# Tuning a helical minibinder against an MmcQ/YjbR family protein

The target was a bacterial DNA-binding protein of the MmcQ/YjbR family, or possibly one domain of it. Its site combined strands and loops, with aromatic and aliphatic side chains alongside lysines and acidic residues.

Target sequence: MNLAQLRNYFTTKAGSFEDFPFDETTMVIKIQNKMFALIALEKDPLEISLKCDPYLAESFRTQYKAVSAGYHLNKRHWNSIVLDGSIPNKVVLEMIDHSYQLVFDKLTKKNKAEIEKLIEE

Starting binder, 69 residues: SLLELLKEALENGDARGFVKAFKILMKKAKKEGDKKMQRKLKKMMKKMAKQMDDDEGEFMLKHFKDLIQ

In silico complex, binder last:
């Protein structure tokens, strides 16, 4: 999975937008100013960090060598995934969906409603 | 001045502008052995991180750890 495919998939996540909060090589994807994905653009293969349920995160780390504890992030709640082709693209997209949902579920009622209005359009 | 730009970025919550100015100022402070400026800059970085989302703030502090040691 390459950067163009990732960017295209992120456009399907309502309310998501790209940001470069620190430098030109750390891309962050947010909803309502909350980060749900971080992409290290200088790495080859690409590395993506995603929020994950702690039990599911441990399961992924056991199942896939390409999955490790979140790099420079909370090790319990974040995984870092090397996109080296060893993990099926469908599984990577499911990890993205899971991260998005976890962050969305923690938004305030007002902020959730703002995003849901974008879906109705 | 660059220090004024850093302070403005902190006040406005502009993390990218903050990091650009911080890198230059901290490198200079270390080269000159200015420990007082280094402590001031470290305090400002921590203050910037607290204004951000918790995950973003944690990433910033850890990612730039070598500069703030």
């Amino acid at each position: 999975m390459n950067l163009a495919q990732l960017r295209n998939y992120f456009t399907t996540k309502a309310g998501s937008f790209e940001d470069f909060p620190f430098d030109e090589t750390t891309m962050v994807i947010k909803i309502q100013n909350k980060m749900f994905a971080l992409i290290a653009l200088e790495k080859d293969p690409l590395e993506i960090s995603l929020k994950c349920d702690p039990y599911l995160a441990e399961s992924f780390r056991t199942q896939y060598k390409a999955v490790s504890a979140g790099y420079h992030l909370n090790k319990r709640h974040w995984n870092s995934i090397v996109l080296d082709g060893s993990i099926p693209n469908k599984v990577v997209l499911e990890m993205i969906d899971h991260s998005y949902q976890l962050v969305f579920d923690k938004l305030t009622k007002k902020n959730k409603a703002e995003i849901e209005k974008l879906i109705e359009e | 001045s660059l220090l004024e730009l850093l302070k403005e970025a902190l006040e406005n919550g502009d993390a990218r502008g903050f990091v650009k100015a911080f890198k230059i100022l901290m490198k200079k402070a270390k080269k000159e052995g200015d420990k007082k400026m280094q402590r001031k800059l470290k305090k400002m970085m921590k203050k910037m991180a607290k204004q951000m989302d918790d995950d973003e703030g944690e990433f910033m502090l850890k990612h730039f750890k070598d500069l703030i040691q």

Binder helix 4 supplied most of the starting interface, meeting target F22, L38, H72 and L73 and pairing with target K30 and K51. Binder helix 2 lay against the target loop around P21. All structures and outcomes here were computed, and none was measured. Each step made substitutions in the template, meaning the best binder so far, and was compared with it.

## Step 1: D53N + D55L + E56I

Binder D53, D55 and E56 formed salt bridges with target K34, K51 and K30, respectively. D55 also packed against and hydrogen-bonded to target W78, while E56 touched target F22 and M35.

The variant ranked far worse, and no reliable binding arrangement was predicted. Stripping this much negative charge from opposite the target's lysines probably spoiled the electrostatic match, though no single substitution could be blamed.

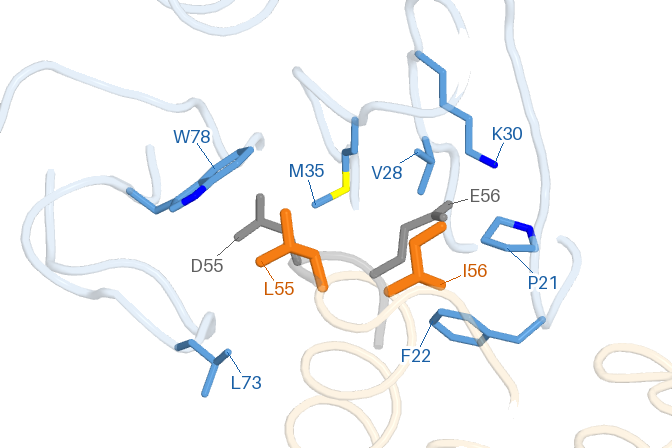
E56I and D55L near target K30, M35 and W78, with old side chains gray, new ones orange and target residues blue. The close-ups each come from a single predicted structure, whose polar contacts are dashed; the text goes by what most predictions agree on, which may be fewer bonds.

## Step 2: D53R + E58A

D53, in the binder loop before helix 4, paired with target K34, and E58 in that helix rested against target L73.

The prediction was essentially unchanged, so the template stayed. R53 hydrogen-bonded to target N33, and A58 only grazed target H72. Binder D54 picked up target K34 and the backbone of target M35, which may have compensated for the missing salt bridge.

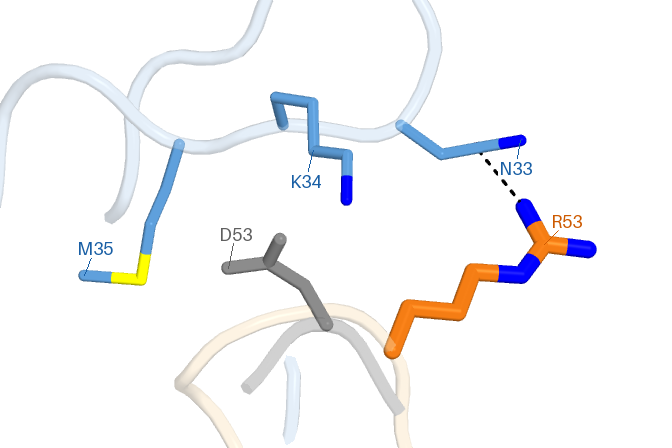
D53R beside target N33, K34 and M35.

## Step 3: D55N + F59L

Binder D55 engaged target K51 and W78. One helical turn along, F59 sat among target F22, T26, L38, H72 and L73.

This pair came out behind in the prediction. The binder could not be placed with confidence, leaving no contacts to interpret. Losing a charge while shrinking a central hydrophobic side chain may have been too much in combination.

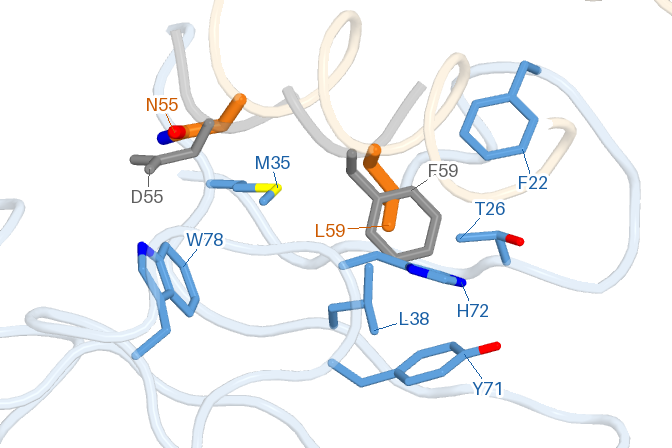
F59L and D55N with target F22, L38, H72 and W78.

## Step 4: R16H + E56S + F59L

In binder helix 2, R16 made a salt bridge with target E24 and a backbone hydrogen bond with target P21. E56 paired with target K30 but lay near the like-charged target D19, and F59 occupied the hydrophobic patch.

Together these were predicted to be harmless, but were not kept. H16 hydrogen-bonded to target D19, S56 made little contact, and L59 met target F22, M35, L38 and L73. Leucine could evidently serve in this setting, perhaps helped by a new hydrogen bond from binder K23 to the target F22 backbone.

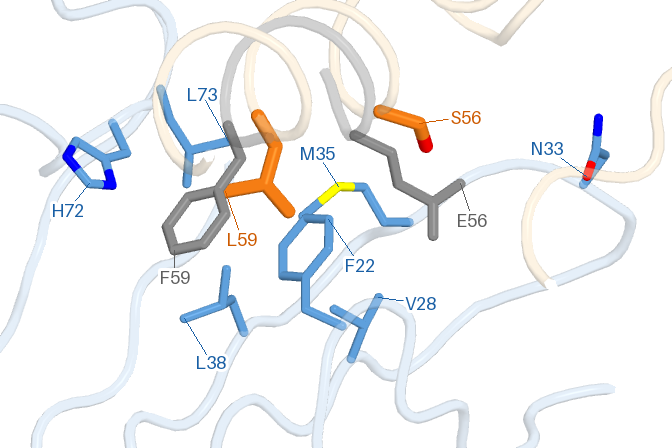
F59L and E56S with target F22, N33, M35, L38 and L73.

## Step 5: R16V + D55A

Both original residues made salt bridges, R16 with target E24 and D55 with target K51. D55 also hydrogen-bonded to target W78.

The variant ranked level with the template, which was retained. V16 lay against target F22 and A55 against target W78. Neither salt bridge seemed indispensable, possibly because nonpolar contact made up the difference.

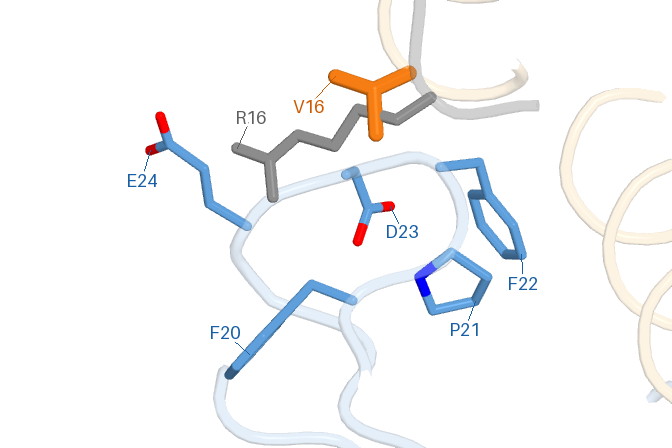
R16V beside the target stretch from F20 to E24.

## Step 6: V19A + F59D

Binder V19 touched target F22 from helix 2. F59 met the same ring from helix 4, along with the patch around target L38 and L73.

The modelled interface deteriorated sharply, with no dependable placement of the binder. The likeliest cause was the cost of burying a carboxylate among hydrophobic groups, although trimming V19 may have contributed.

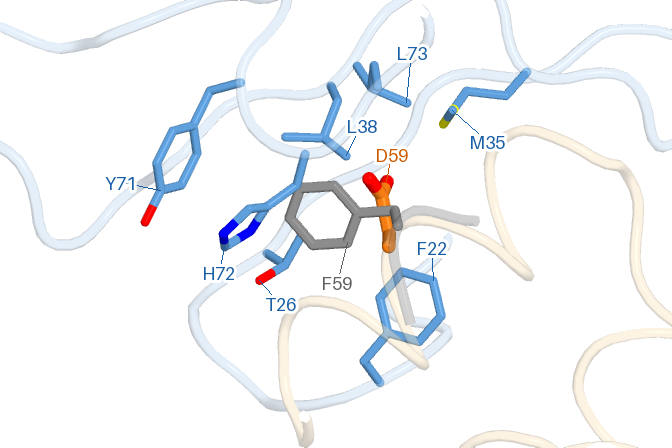
F59D, with the variant laid onto the template's pose, among target F22, L38, H72 and L73.

## Step 7: V19S + Q51K

V19 offered a nonpolar contact to target F22, whereas Q51, in binder helix 3, had no consistent partner on the target.

This design ranked far better and became the template. S19 still touched target F22 and added a hydrogen bond to the target P21 backbone. Binder A15 now met that proline, and binder H63 reached target F22 and hydrogen-bonded to target D23, while binder R16 lost its salt bridge and backbone bond. The small hydroxyl plausibly helped seat the target loop, but K51, despite making no steady contact, could not be excluded.

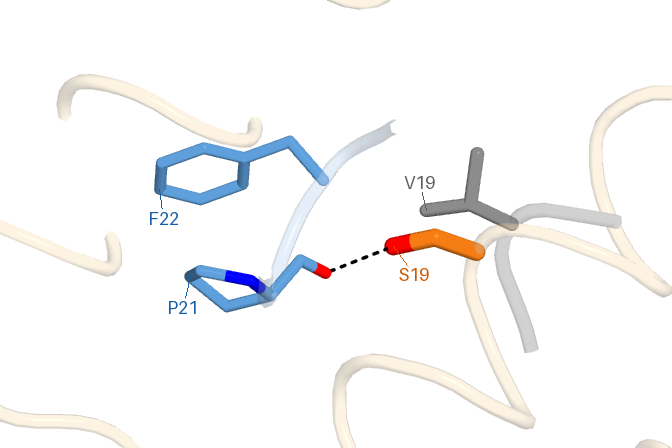
V19S next to target P21 and F22.

## Step 8: K23R + E58M + I68M

Of these binder residues, only E58 consistently touched the target, at L73. K23 sat in helix 2 and I68 near the end of helix 4.

The modelled interface improved, and all three were carried forward. R23 hydrogen-bonded to the target F22 backbone, M58 lay against target L73, and M68 stayed out of contact. Binder R16 and K20 formed salt bridges with target E24, and R16 also met target F20. Arginine's reach and methionine's better match to a leucine were both plausible contributors.

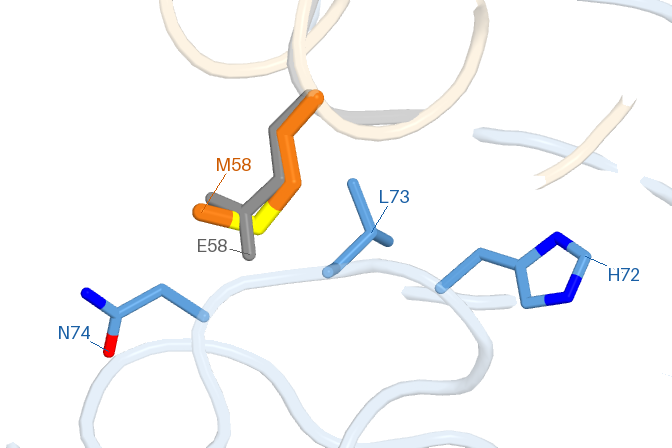
E58M alongside target H72, L73 and N74.

## Step 9: A15V + R23M

Both positions lay in binder helix 2, with A15 against target P21 and R23 bonded to the target F22 backbone.

The pair was predicted to be harmful. V15 kept the proline contact, but M23 had no lasting partner, and binder K20 lost its salt bridge to target E24. Methionine's side chain cannot donate a hydrogen bond, a likely explanation, although the bulkier valine was not tested alone.

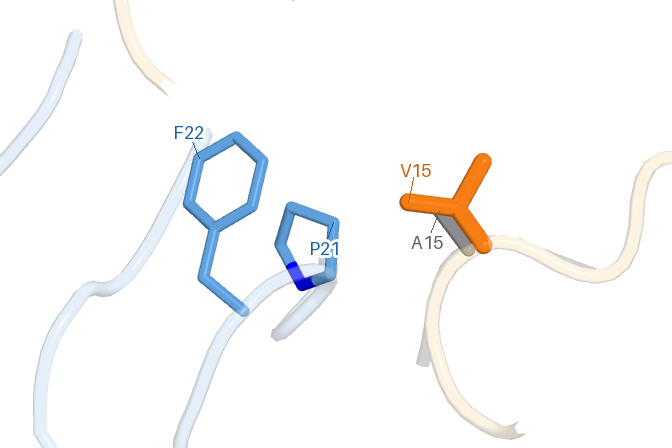
A15V near target P21 and F22.

## Step 10: R23A + F59A

Binder R23 held the backbone of target F22, while F59 spanned the patch from that residue's ring to target H72 and L73.

The double alanine variant came out far behind in the prediction. A23 made no steady contact, A59 reached only target F22 and M35, and binder S19 lost its hydrogen bond to target P21. A methyl group probably left the patch underfilled just as the hold on the loop loosened.

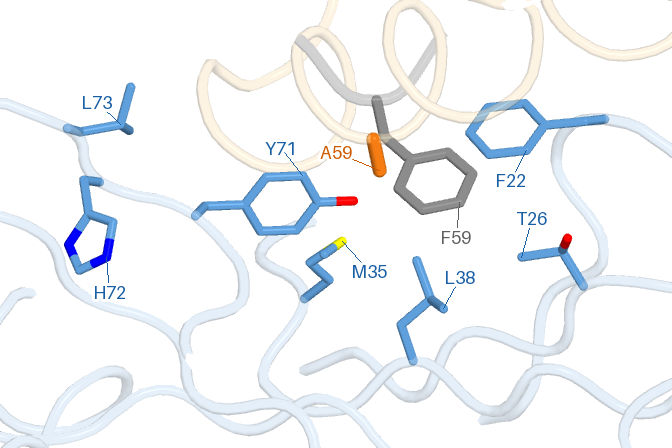
F59A amid target F22, T26, M35, L38 and L73.

## Step 11: S19W + H63Y

Binder S19 and H63 both touched target F22, and they hydrogen-bonded to target P21 and D23, respectively.

The result ranked far worse. Y63 preserved the bond to target D23, but W19 merely brushed target P21, and binder A15, R16 and K20 all lost contacts with that loop. This suggested that tryptophan was too large for helix 2 to sit closely, though tyrosine may have shared the blame.

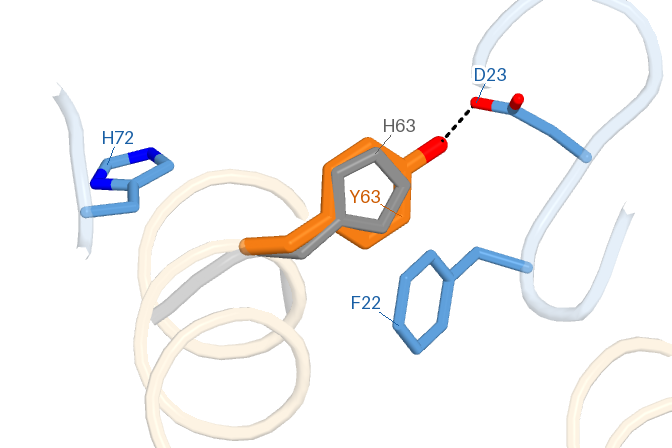
H63Y with target F22, D23 and H72.

## Step 12: R16K + F59Y

R16 lay against target F20 and paired with target E24. F59 filled its usual place between target F22, T26, L38, H72 and L73.

These substitutions were neutral in the prediction and were not adopted. Y59 kept the same partners, suggesting room for an added hydroxyl. K16 only skimmed target F20 and P21, and the salt bridges to target E24 disappeared at little apparent cost.

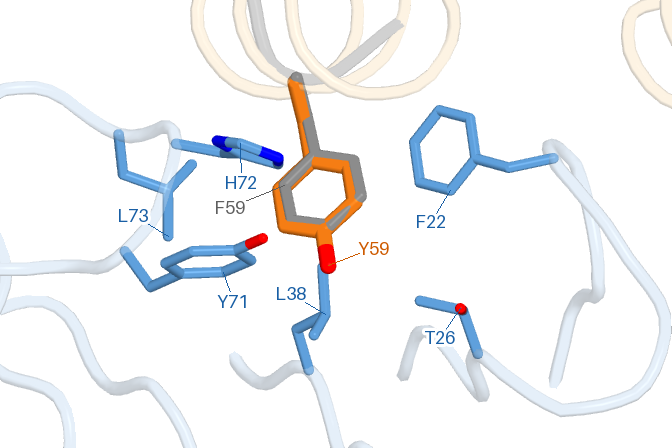
F59Y among target F22, T26, L38, Y71, H72 and L73.

## Step 13: L2I + D14N + A21F

Binder L2 in helix 1, D14 in a loop and A21 in helix 2 all lacked steady contact with the target.

The ranking hardly moved, and the template stood. None of the replacements engaged the target either, which probably explained the result. Elsewhere, binder M58 gained target N74, while binder K20 let go of target E24.

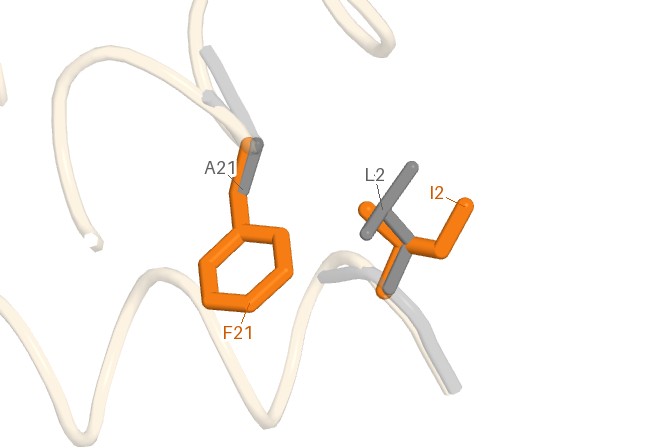
L2I and A21F, with no target residue near enough to be drawn.

## Step 14: F59W + M60W

These neighbours in binder helix 4 both touched target F22, with F59 also covering the wider hydrophobic patch.

The tryptophans were predicted to be very harmful. Yet W59 kept the old partners and added target Y71 and a backbone hydrogen bond with target H72, while W60 still met target F22. Binder H63 lost that ring, and binder K20 lost target E24. The contacts did not readily explain so large a drop; crowding was one possibility.

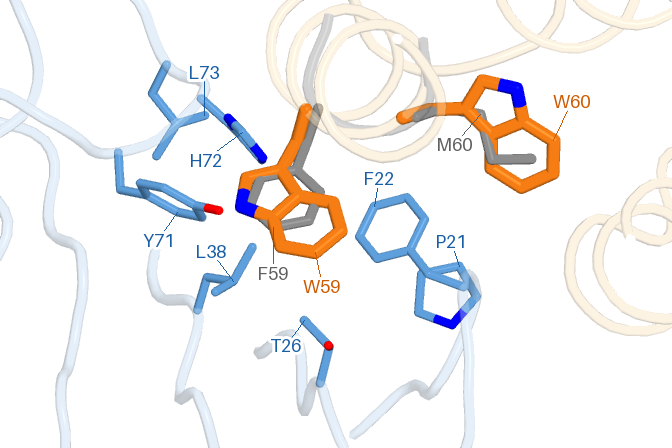
F59W and M60W with target P21, F22, Y71 and H72.

## Step 15: E56H + M58K + F59I

Along binder helix 4, E56 paired with target K30, M58 rested on target L73, and F59 occupied the adjoining patch.

The modelled interface deteriorated severely, and no trustworthy pose emerged. Removing an acid and adding a lysine may have been unfavorable near a lysine-rich surface. Branched isoleucine may also have been a poor stand-in for a flat ring, but these effects were not separated.

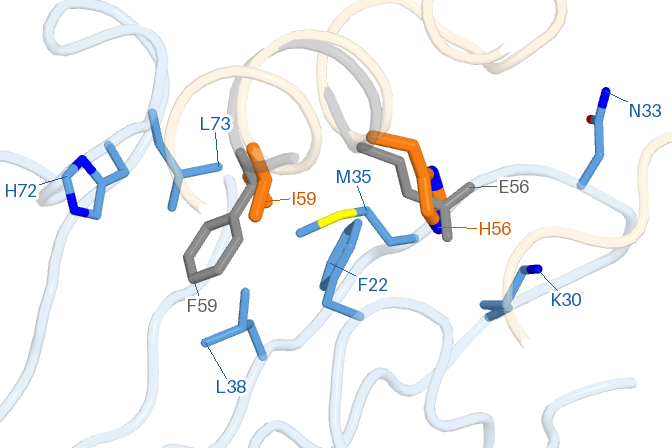
E56H and F59I near target F22, K30, M35 and L73.

## Step 16: R23H + F59I + M60Q

All three binder residues converged on target F22, R23 through a backbone hydrogen bond and F59 and M60 through packing.

The variant fell far behind in the prediction, and its position on the target was uncertain. A shorter donor, a missing ring and a more polar neighbour plausibly combined to undo the enclosure of target F22.

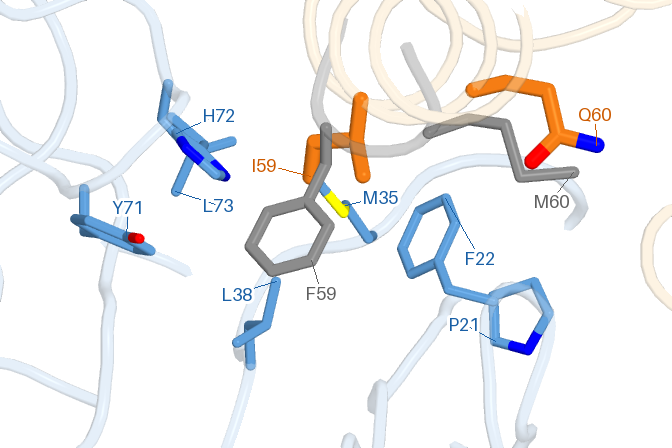
F59I and M60Q with target P21, F22, L38 and L73.

## Step 17: R16I + F59Y

In the template, R16 contacted target F20 and E24, and F59 lay in the patch around target F22 and L73.

This combination ranked worse. I16 retained target F20 without the salt bridge, and Y59 kept phenylalanine's partners. Since step 12 had the same tyrosine, the difference pointed to isoleucine versus lysine. Lysine had also lacked the bridge, so isoleucine's shape or hydrophobicity seemed a likelier cause, though valine had been tolerated in step 5 on an earlier template.

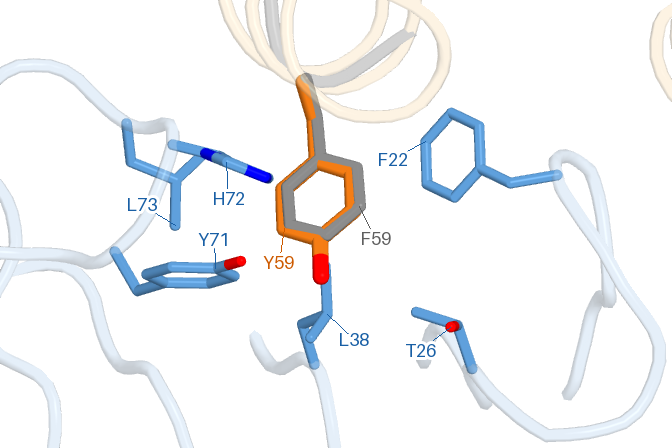
F59Y surrounded by target F22, T26, L38, H72 and L73.

## Step 18: R16Q + M60L

Binder R16 leaned on target F20 and bridged to target E24, while M60 touched target F22.

The pair came out ahead in the prediction and became the template. Q16 kept target F20 and L60 kept target F22. Binder F59 additionally reached target Y71, and binder H63 settled against target D23, although the salt bridges to target E24 were gone. Leucine may have fitted the ring more snugly, and glutamine offered a polar, unbranched, helix-friendly side chain, but neither was tested alone.

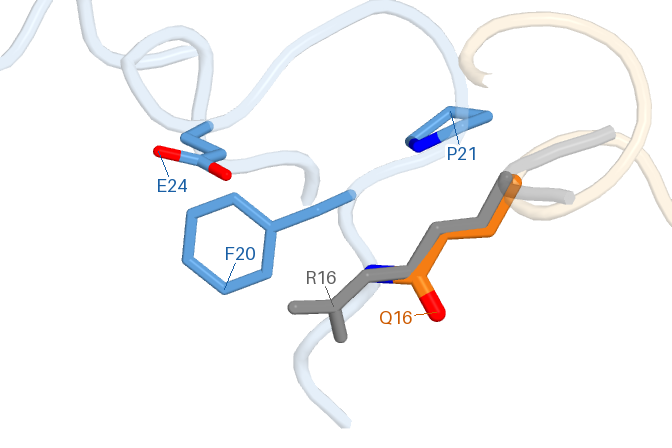
R16Q beside target F20, P21 and E24.

## What the predictions favored

The best design came from step 18 and ranked far better than the start. It carried R16Q + V19S + K23R + Q51K + E58M + M60L + I68M.

Final binder: SLLELLKEALENGDAQGFSKAFRILMKKAKKEGDKKMQRKLKKMMKKMAKKMDDDEGMFLLKHFKDLMQ

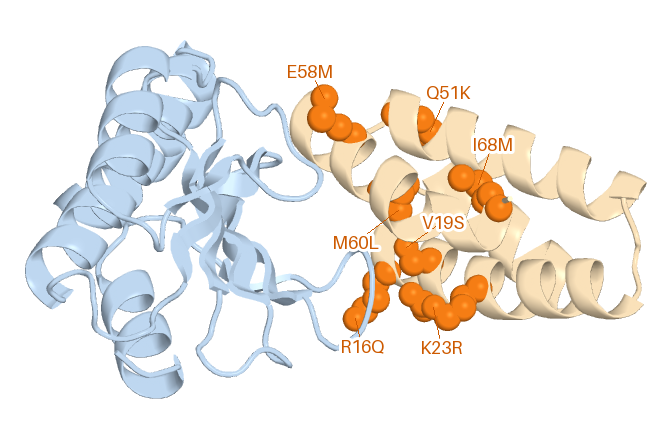
The final complex, with the target pale blue, the binder pale orange and side chains that differ from the start as orange spheres.

The predictions favored a binder that surrounded target F22 and hydrogen-bonded to its loop. Binder position 59 carried the central packing and suited phenylalanine, with tyrosine and leucine tolerated only in some combinations. Every variant with alanine, aspartate, isoleucine or tryptophan there ranked far worse, always alongside other substitutions. Medium-sized hydrophobic residues suited its neighbours, with M58 on target L73 and L60 on target F22.

Along the target loop, the favored binder residues were hydrogen-bond donors: a small serine at 19, a long arginine at 23 and histidine at 63. Glutamine served at binder position 16, where a salt bridge to target E24 appeared optional. Binder D53, D55 and E56 complemented the target's lysines, and each could be replaced in some setting, but replacing them together was predicted to be very harmful.

The changes to avoid, as far as these combined substitutions could show, were charge or a large size change at binder position 59, great bulk at 19 or 60, loss of the donor at 23, and wholesale removal of the acidic cluster.